Side-chain changes in a minibinder for a Bacteroidota NAD(P)-binding domain-containing protein

The starting design is a 65-residue minibinder that lays three helices and a trailing loop against its target, an NAD(P)-binding domain-containing protein from Bacteroidota.

Target sequence: MKNIKKVAVLGGGGRTGNYLVNQLLKEGFSIKLLLRNPESFSIQSSQIEIIKGDALELKSIQSLLKDCDAVLSTIGQRKDEPLVASAATQNILQVMSNYGIERYLLLAGLNIDTPFDKKSEKTQMATDWMKANFSIIQEDRQKAYDLLVESDINWTQVRVPFIEFTDLSSEIVVNVEDCLGDKISAIAIAQFMIREMTESKFSQQSPFISAV

Starting binder sequence: SEEQEAKNKRVYKKLAKSIKDFAKEKGTSKEMANIFLNALESAYEKGTLYEFFFGDPEDKFSSSF

Co-folded model of the target and the binder:
């Protein structure tokens, strides 16, 4: 098991990202955090080094990842802006290779397909609906997955259903073929991502997680 | 704002109708369509509709369209 002390975070300024940052602090990690707008970020800690920049800029990713042991991302598509998923993934993978960083986790939705999926009617209907109604964004996220598969790094793509922003913790179920539940709390996502970062039980896999 | 809330409600109604129409077209059972619709309604009521579809943008505009 690699000793992970310093973690690069993308998307930490978002709702789920705030839970992830708070949980990393609670568990004693040092954080390098990429923010486009640091002035709007409210969490204060000596454990956080803020990097002002954009995931679409290679130089920002270079600054973010320098001296980090692992990379965690909860970044999502930005309203009325260029597609972020595949472009950011390409920058992250290039810099990870240059710095010899192996561990990457990202948060994704139900609508990404993998060859291991045995999606139920529920999960398949949601997937198909997203493809029909948000095809450009869905295709970009699928391309980001394809980039991960083509790489040799130790990635894990965490796929989730509806996210609840609540302090309530519940037992989760993990399944690589289908999303068994209908919802998950942001704190459960954060806890799972950090545990999986160190344990690597789903190396190069895309587990679904959901509340029991 | 009242203007933003009205836009979010209009978007919610359009998405809900789209899900119902899609389920009818594909022959999906009403029970499976309702699971998706219930999740959408919960996302709308909690102001997390954007995150439901697009993930968690870093700028905290994720609850509105």
């Amino acid at each position: 098991m690699k000793n992970i002390k310093k973690v690069a975070v993308l998307g930490g300024g978002g709702r789920t990202g705030n839970y992830l940052v708070n949980q990393l602090l609670k568990e004693g990690f040092s954080i390098k955090l990429l923010l486009r707008n640091p002035e709007s970020f409210s969490i204060q800690s000596s454990q956080i080094e803020i990097i002002k920049g954009d995931a679409l800029e290679l130089k920002s990713i270079q600054s973010l990842l320098k001296d980090c042991d692992a990379v965690l991302s909860t970044i999502g598509q930005r309203k009325d802006e260029p597609l972020v998923a595949s472009a950011a993934t390409q920058n992250i993978l290039q810099v990870m290779s240059n710095y010899g960083i192996e561990r990457y986790l990202l948060l994704a939705g139900l609508n990404i397909d993998t060859p291991f999926d045995k999606k139920s009617e529920k999960t398949q209907m949601a997937t198909d609906w997203m493809k029909a109604n948000f095809s450009i964004i869905q295709e970009d996220r699928q391309k980001a997955y394809d980039l991960l598969v083509e790489s040799d790094i130790n990635w894990t793509q965490v796929r989730v259903p509806f996210i609840e922003f609540t302090d309530l913790s519940s037992e989760i179920v993990v399944n690589v073929e289908d999303c068994l539940g209908d919802k998950i709390s942001a704190i459960a996502i954060a806890q799972f991502m950090i545990r999986e970062m160190t344990e690597s039980k789903f190396s190069q896999q895309s587990p679904f997680i959901s509340a029991v | 704002s009242e203007e933003q809330e009205a836009k979010n409600k209009r978007v919610y109604k359009k998405l809900a109708k789209s899900i119902k129409d899609f389920a009818k077209e594909k022959g999906t059972s009403k029970e499976m369509a309702n699971i998706f619709l219930n999740a959408l309604e919960s996302a709308y009521e909690k102001g997390t509709l954007y995150e439901f579809f697009f993930g968690d943008p870093e700028d905290k505009f994720s609850s509105s369209f």

The binder's first two helices cover the target helix bearing Trp129, and the second also reaches target Phe162. Its third helix and trailing loop run past target Arg15, Arg36 and the loop around Gly76. Every structure here is modeled, and every verdict on binding is a prediction drawn from the modeled interface, not a measurement.

The first trial, G55P, ranks far lower than the start. Binder Gly55 follows the third helix and only grazes target Gly76 and Arg141. With proline there, the model finds no reliable placement for the binder, perhaps because the rigid ring forbids a turn that glycine allows.

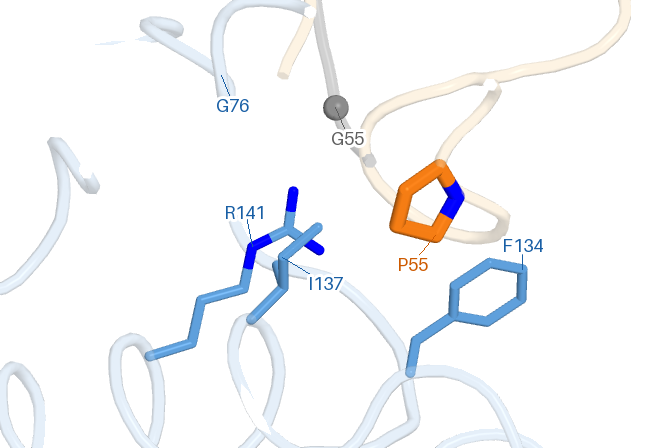
G55P overlaid on the earlier pose near target Gly76 and Arg141, with the old side chain gray, the new one orange and target residues blue. In every panel, a dashed line is a polar contact in that particular model; the text counts only contacts that most of the models share.

S18F is predicted to diminish binding sharply. In the binder's first helix, Ser18 rests against target Trp129 and hydrogen-bonds to it and to Asn133. Phenylalanine lacks the hydroxyl and is probably too bulky for the space, which may be why the variant has no dependable pose.

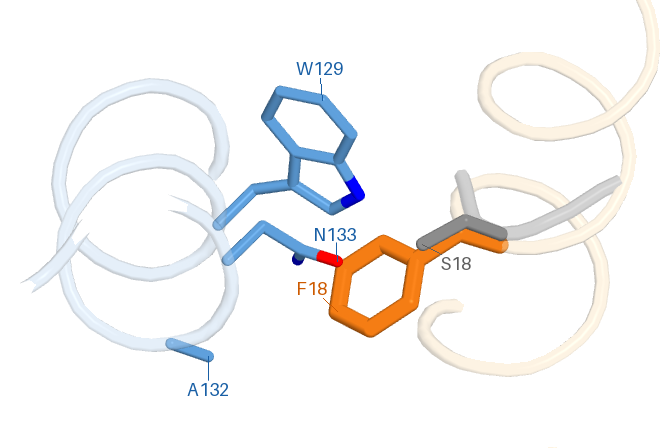
S18F overlaid on the earlier pose beside target Trp129, Ala132 and Asn133.

Y50G is expected to hurt. From the binder's third helix, Tyr50 lies against target Lys79 and hydrogen-bonds to the backbone of Gln77 and Lys79. Glycine removes that side chain and may also loosen the helix, though the variant's placement is too uncertain to tell.

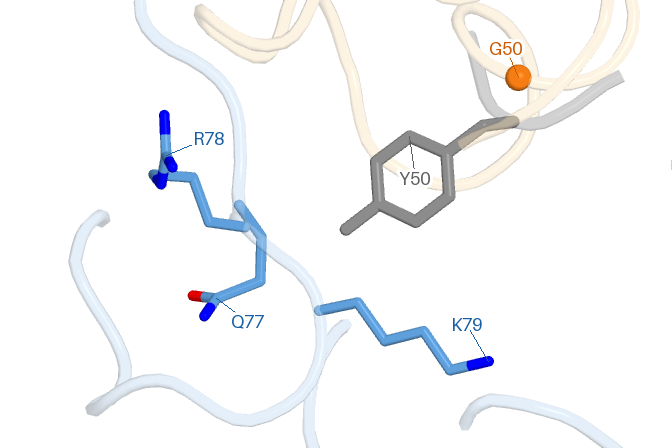
Y50G beside target Gln77, Arg78 and Lys79.

With E58R, the design is much less likely to bind, by the model. Binder Glu58, in the trailing loop, touches target Ile75 and forms salt bridges with Arg36 and Arg78. No convincing pose emerges after the charge reversal, plausibly because those arginines now repel the residue.

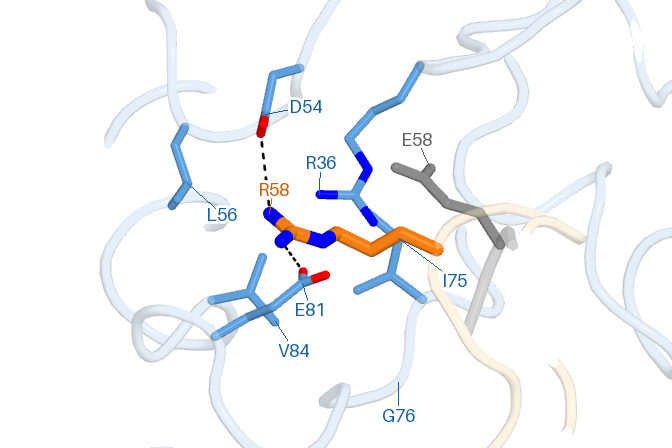
E58R with target Arg36, Ile75 and Gly76 among the surrounding residues.

G55Q ranks lower than the start. Glutamine reaches target Ala108, which glycine does not, but the neighboring binder Asp56 stops packing against target Arg15. Taken with the proline result, this suggests that the turn benefits from glycine's small size or backbone freedom.

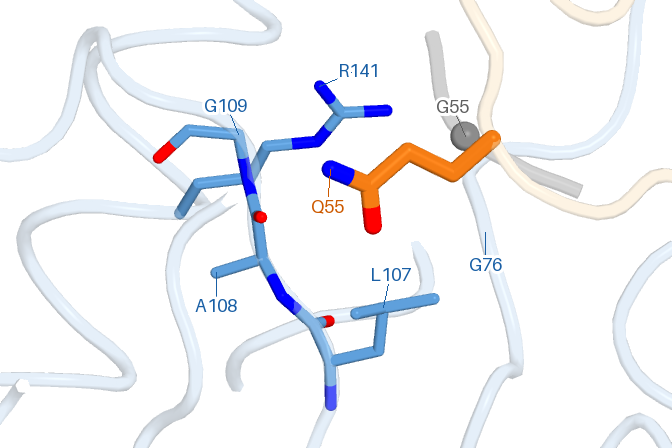
G55Q near target Gly76, Ala108 and Arg141.

E51A is predicted to diminish binding. Alanine in the binder's third helix still touches target Phe165 but gives up glutamate's packing and salt bridge with Arg15. Binder Tyr50 also loses hold of target Lys79, and binder Phe53 of target Phe134, so the charge pair may steady the whole helix.

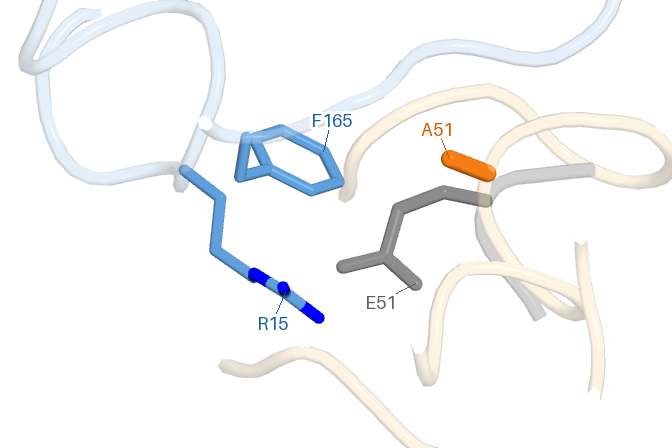
E51A beside target Arg15 and Phe165.

A43R makes binding less likely, by the model. Ala43, in the binder's second helix, sets its methyl group against target Phe162. A long, charged side chain presumably fits this close nonpolar contact poorly, although the variant yields no trustworthy pose to confirm it.

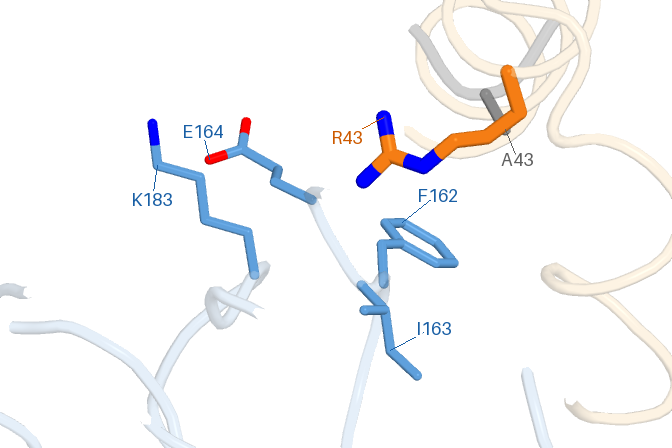
A43R near target Phe162, Ile163, Glu164 and Lys183.

F65Y ranks lower as well. The binder's terminal residue trades a backbone hydrogen bond to target Lys79 for packing against Phe134. The contacts do not make clear why this is a poor exchange.

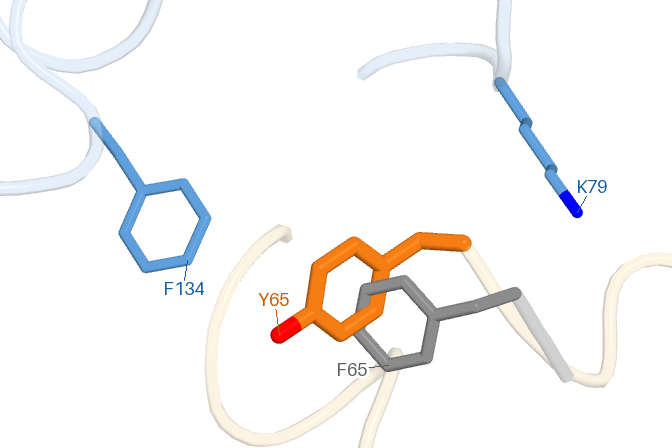
F65Y with target Lys79 and Phe134.

F53L is predicted to boost binding and is carried forward in the best design so far. In the binder's third helix, leucine keeps phenylalanine's contacts with target Trp129 and Phe134 but drops those with Met130 and Arg141. Elsewhere, binder Ile35, Ala39 and Thr48 gain packing against target Asp182, Phe162 and Arg15, respectively, while a salt bridge to target Glu164 and a hydrogen bond to Lys79 disappear. The smaller hydrophobe may let the helices settle more snugly.

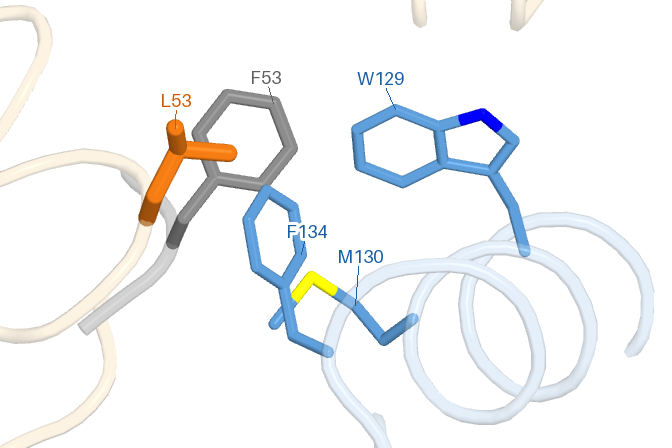
F53L beside target Trp129, Met130 and Phe134.

L53T ranks far below this new best. Threonine still touches target Phe134 but no longer reaches Trp129, and several contacts shift elsewhere. Short, polar and less suited to a helix, it probably cannot cover the aromatic patch as leucine and phenylalanine do.

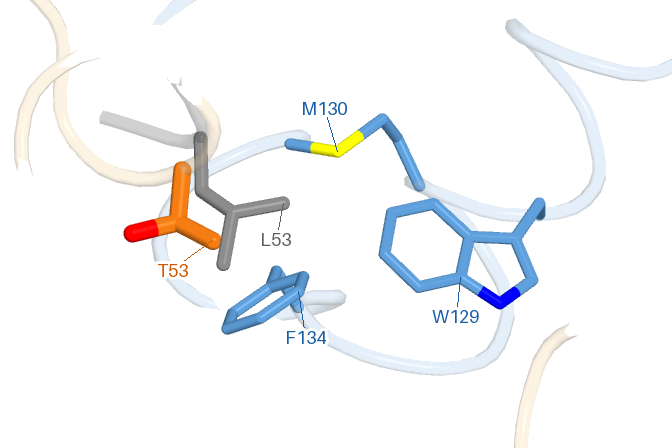
L53T beside target Trp129, Met130 and Phe134.

D56T is expected to hurt. Asp56, in the binder's trailing loop, nestles against target Gly14 and Arg15 and hydrogen-bonds to the Arg15 backbone. Threonine instead bonds to target Thr16 and, through its backbone, Gly76, and touches Phe165. A target helix begins here, and its exposed backbone amides likely prefer a negative carboxylate to a neutral hydroxyl.

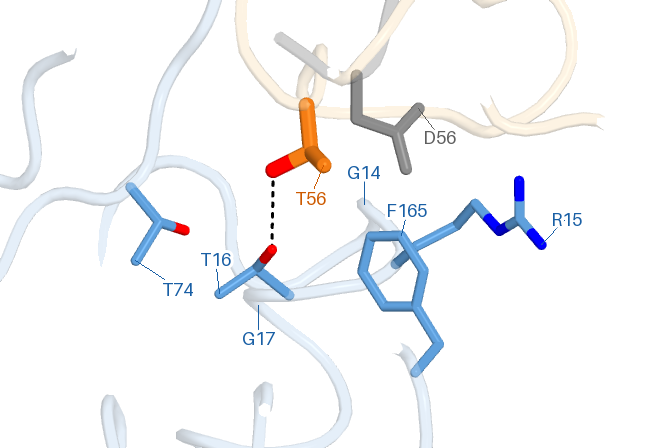
D56T near target Gly14, Arg15, Thr16 and Phe165.

D56Y leaves the design far less likely to bind, by the model. Tyrosine abandons aspartate's contacts with target Gly14 and Arg15, lying against Ile163 and Phe165 with a backbone bond to Gly76. Added nonpolar contact apparently cannot replace a carboxylate at the helix tip.

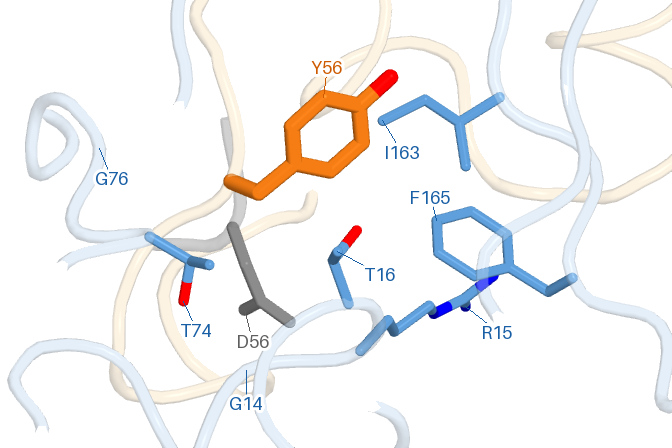
D56Y near target Arg15, Gly76, Ile163 and Phe165.

S42L ranks higher and is kept alongside F53L. Both serine and leucine meet target Phe162 from the binder's second helix, but leucine offers the ring more nonpolar surface, a likely source of the gain. Binder Phe22 also picks up contact with target Ala132, and binder Glu58 a backbone hydrogen bond with target Gly13.

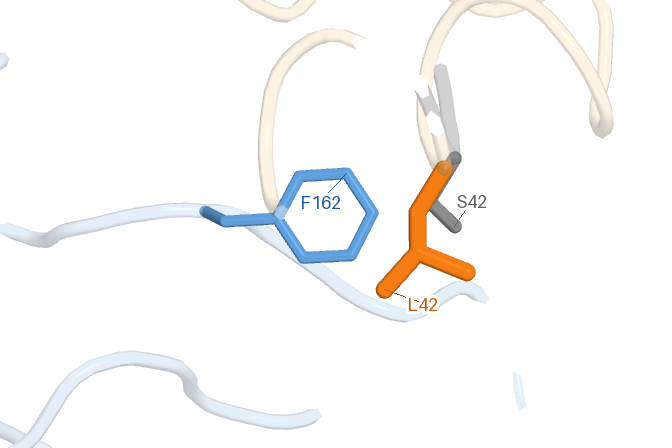
S42L beside target Phe162.

M32A is expected to help, and it joins F53L/S42L in the best design so far. Alanine in the binder's second helix touches target Glu121 and Lys122, as methionine does. Binder Phe54 gains contact with target Met130, while binder Glu58 loses its bond to target Gly13 and its packing against Arg36. Methionine's bulk may be unhelpful beside two charged residues, but the contacts leave the cause open.

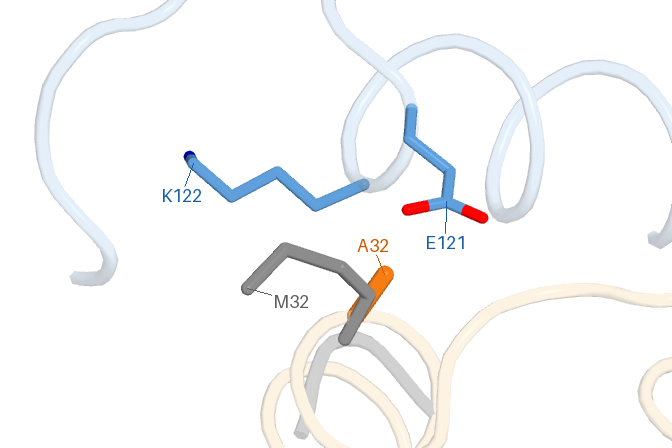
M32A beside target Glu121 and Lys122.

T28I leaves predicted binding about the same and is not kept. In the loop after the binder's first helix, either side chain rests on target Glu121 and Met125, though binder Phe22 slips from target Ala132 in the variant. The shared branched shape may matter more than the hydroxyl.

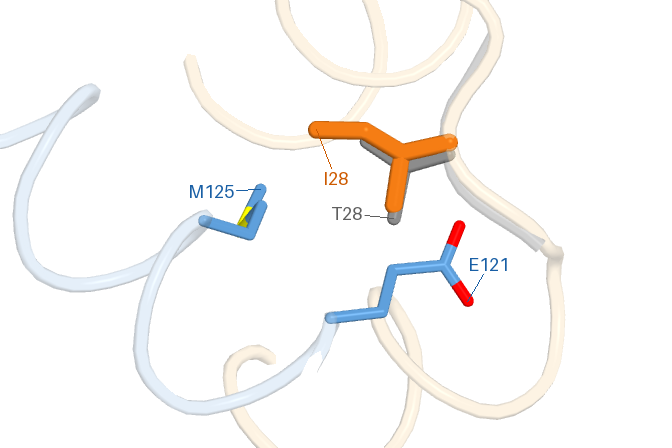
T28I beside target Glu121 and Met125.

D59L ranks about level with the best design so far, which stays unchanged. In that design, binder Asp59 only brushes target Arg36, and leucine finds no lasting partner. This loop position seems to contribute little either way.

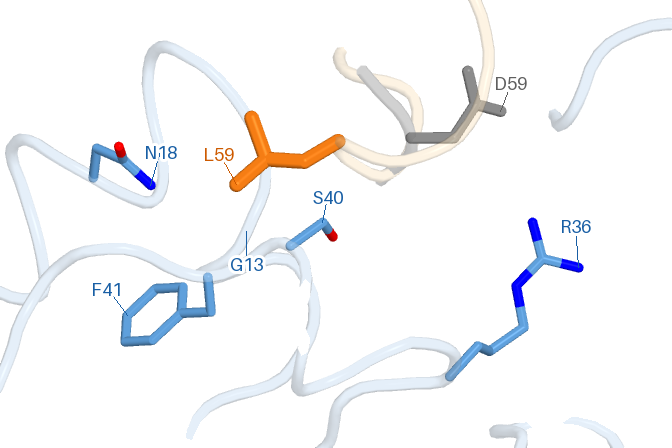
D59L with target Gly13, Asn18 and Arg36 among the residues drawn.

D56W is predicted to diminish binding greatly. Tryptophan keeps the backbone bond to target Gly76 and spreads across Thr16, Leu107, Ala108 and Ile163, but forfeits aspartate's hydrogen bonds to the Arg15 and Thr16 backbone. Binder Tyr50 also loses its bond to target Gln77. As with threonine and tyrosine, the missing carboxylate is the likely cost, and bulk seems to compound it.

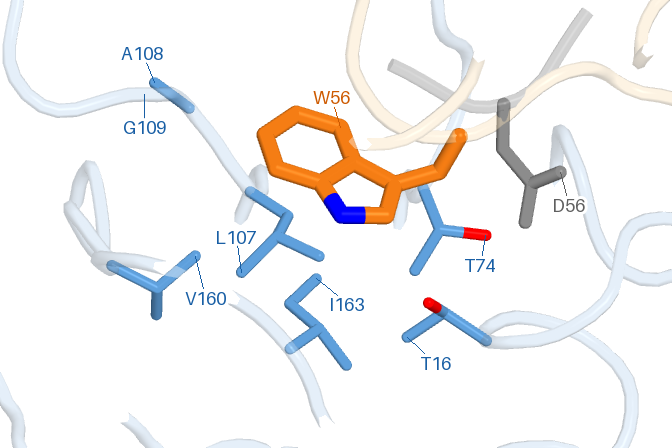
D56W near target Thr16, Leu107, Ala108 and Ile163.

The best design overall is M32A/S42L/F53L, which ranks far higher than the start and has a confidently predicted interface.

Final binder sequence: SEEQEAKNKRVYKKLAKSIKDFAKEKGTSKEAANIFLNALELAYEKGTLYEFLFGDPEDKFSSSF

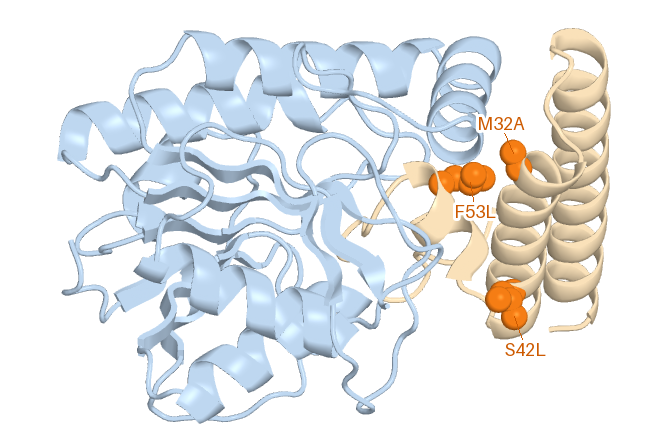
The whole final complex, with the target pale blue, the binder pale orange and the M32A/S42L/F53L side chains as orange spheres.

The predictions favor a binder that covers the target's exposed aromatic rings with well-sized hydrophobic side chains. Binder Leu15, Ile19, Phe22, Phe36 and Leu53 surround target Trp129, with a small hydrogen-bonding serine at binder position 18, while binder Phe54 meets target Met130, Phe134 and Ile137. Binder Leu42, Ala43 and Phe52 cover target Phe162. Among the residues tried, leucine is preferred at binder positions 42 and 53, and alanine at 32 and 43.

On the polar side, the predictions favor acidic binder residues: Glu51 for target Arg15, Glu58 for target Arg36 and Arg78, and Asp56 for the backbone of target Arg15 and Thr16. They also favor keeping binder Tyr50 and Phe65 by target Lys79, and glycine at binder position 55, whereas positions 28 and 59 each tolerate the hydrophobic replacement tried. They weigh against removing or reversing the charges at 51, 56 and 58, putting large side chains at 18, 43, 55 or 56, and shrinking 53 to a short polar residue.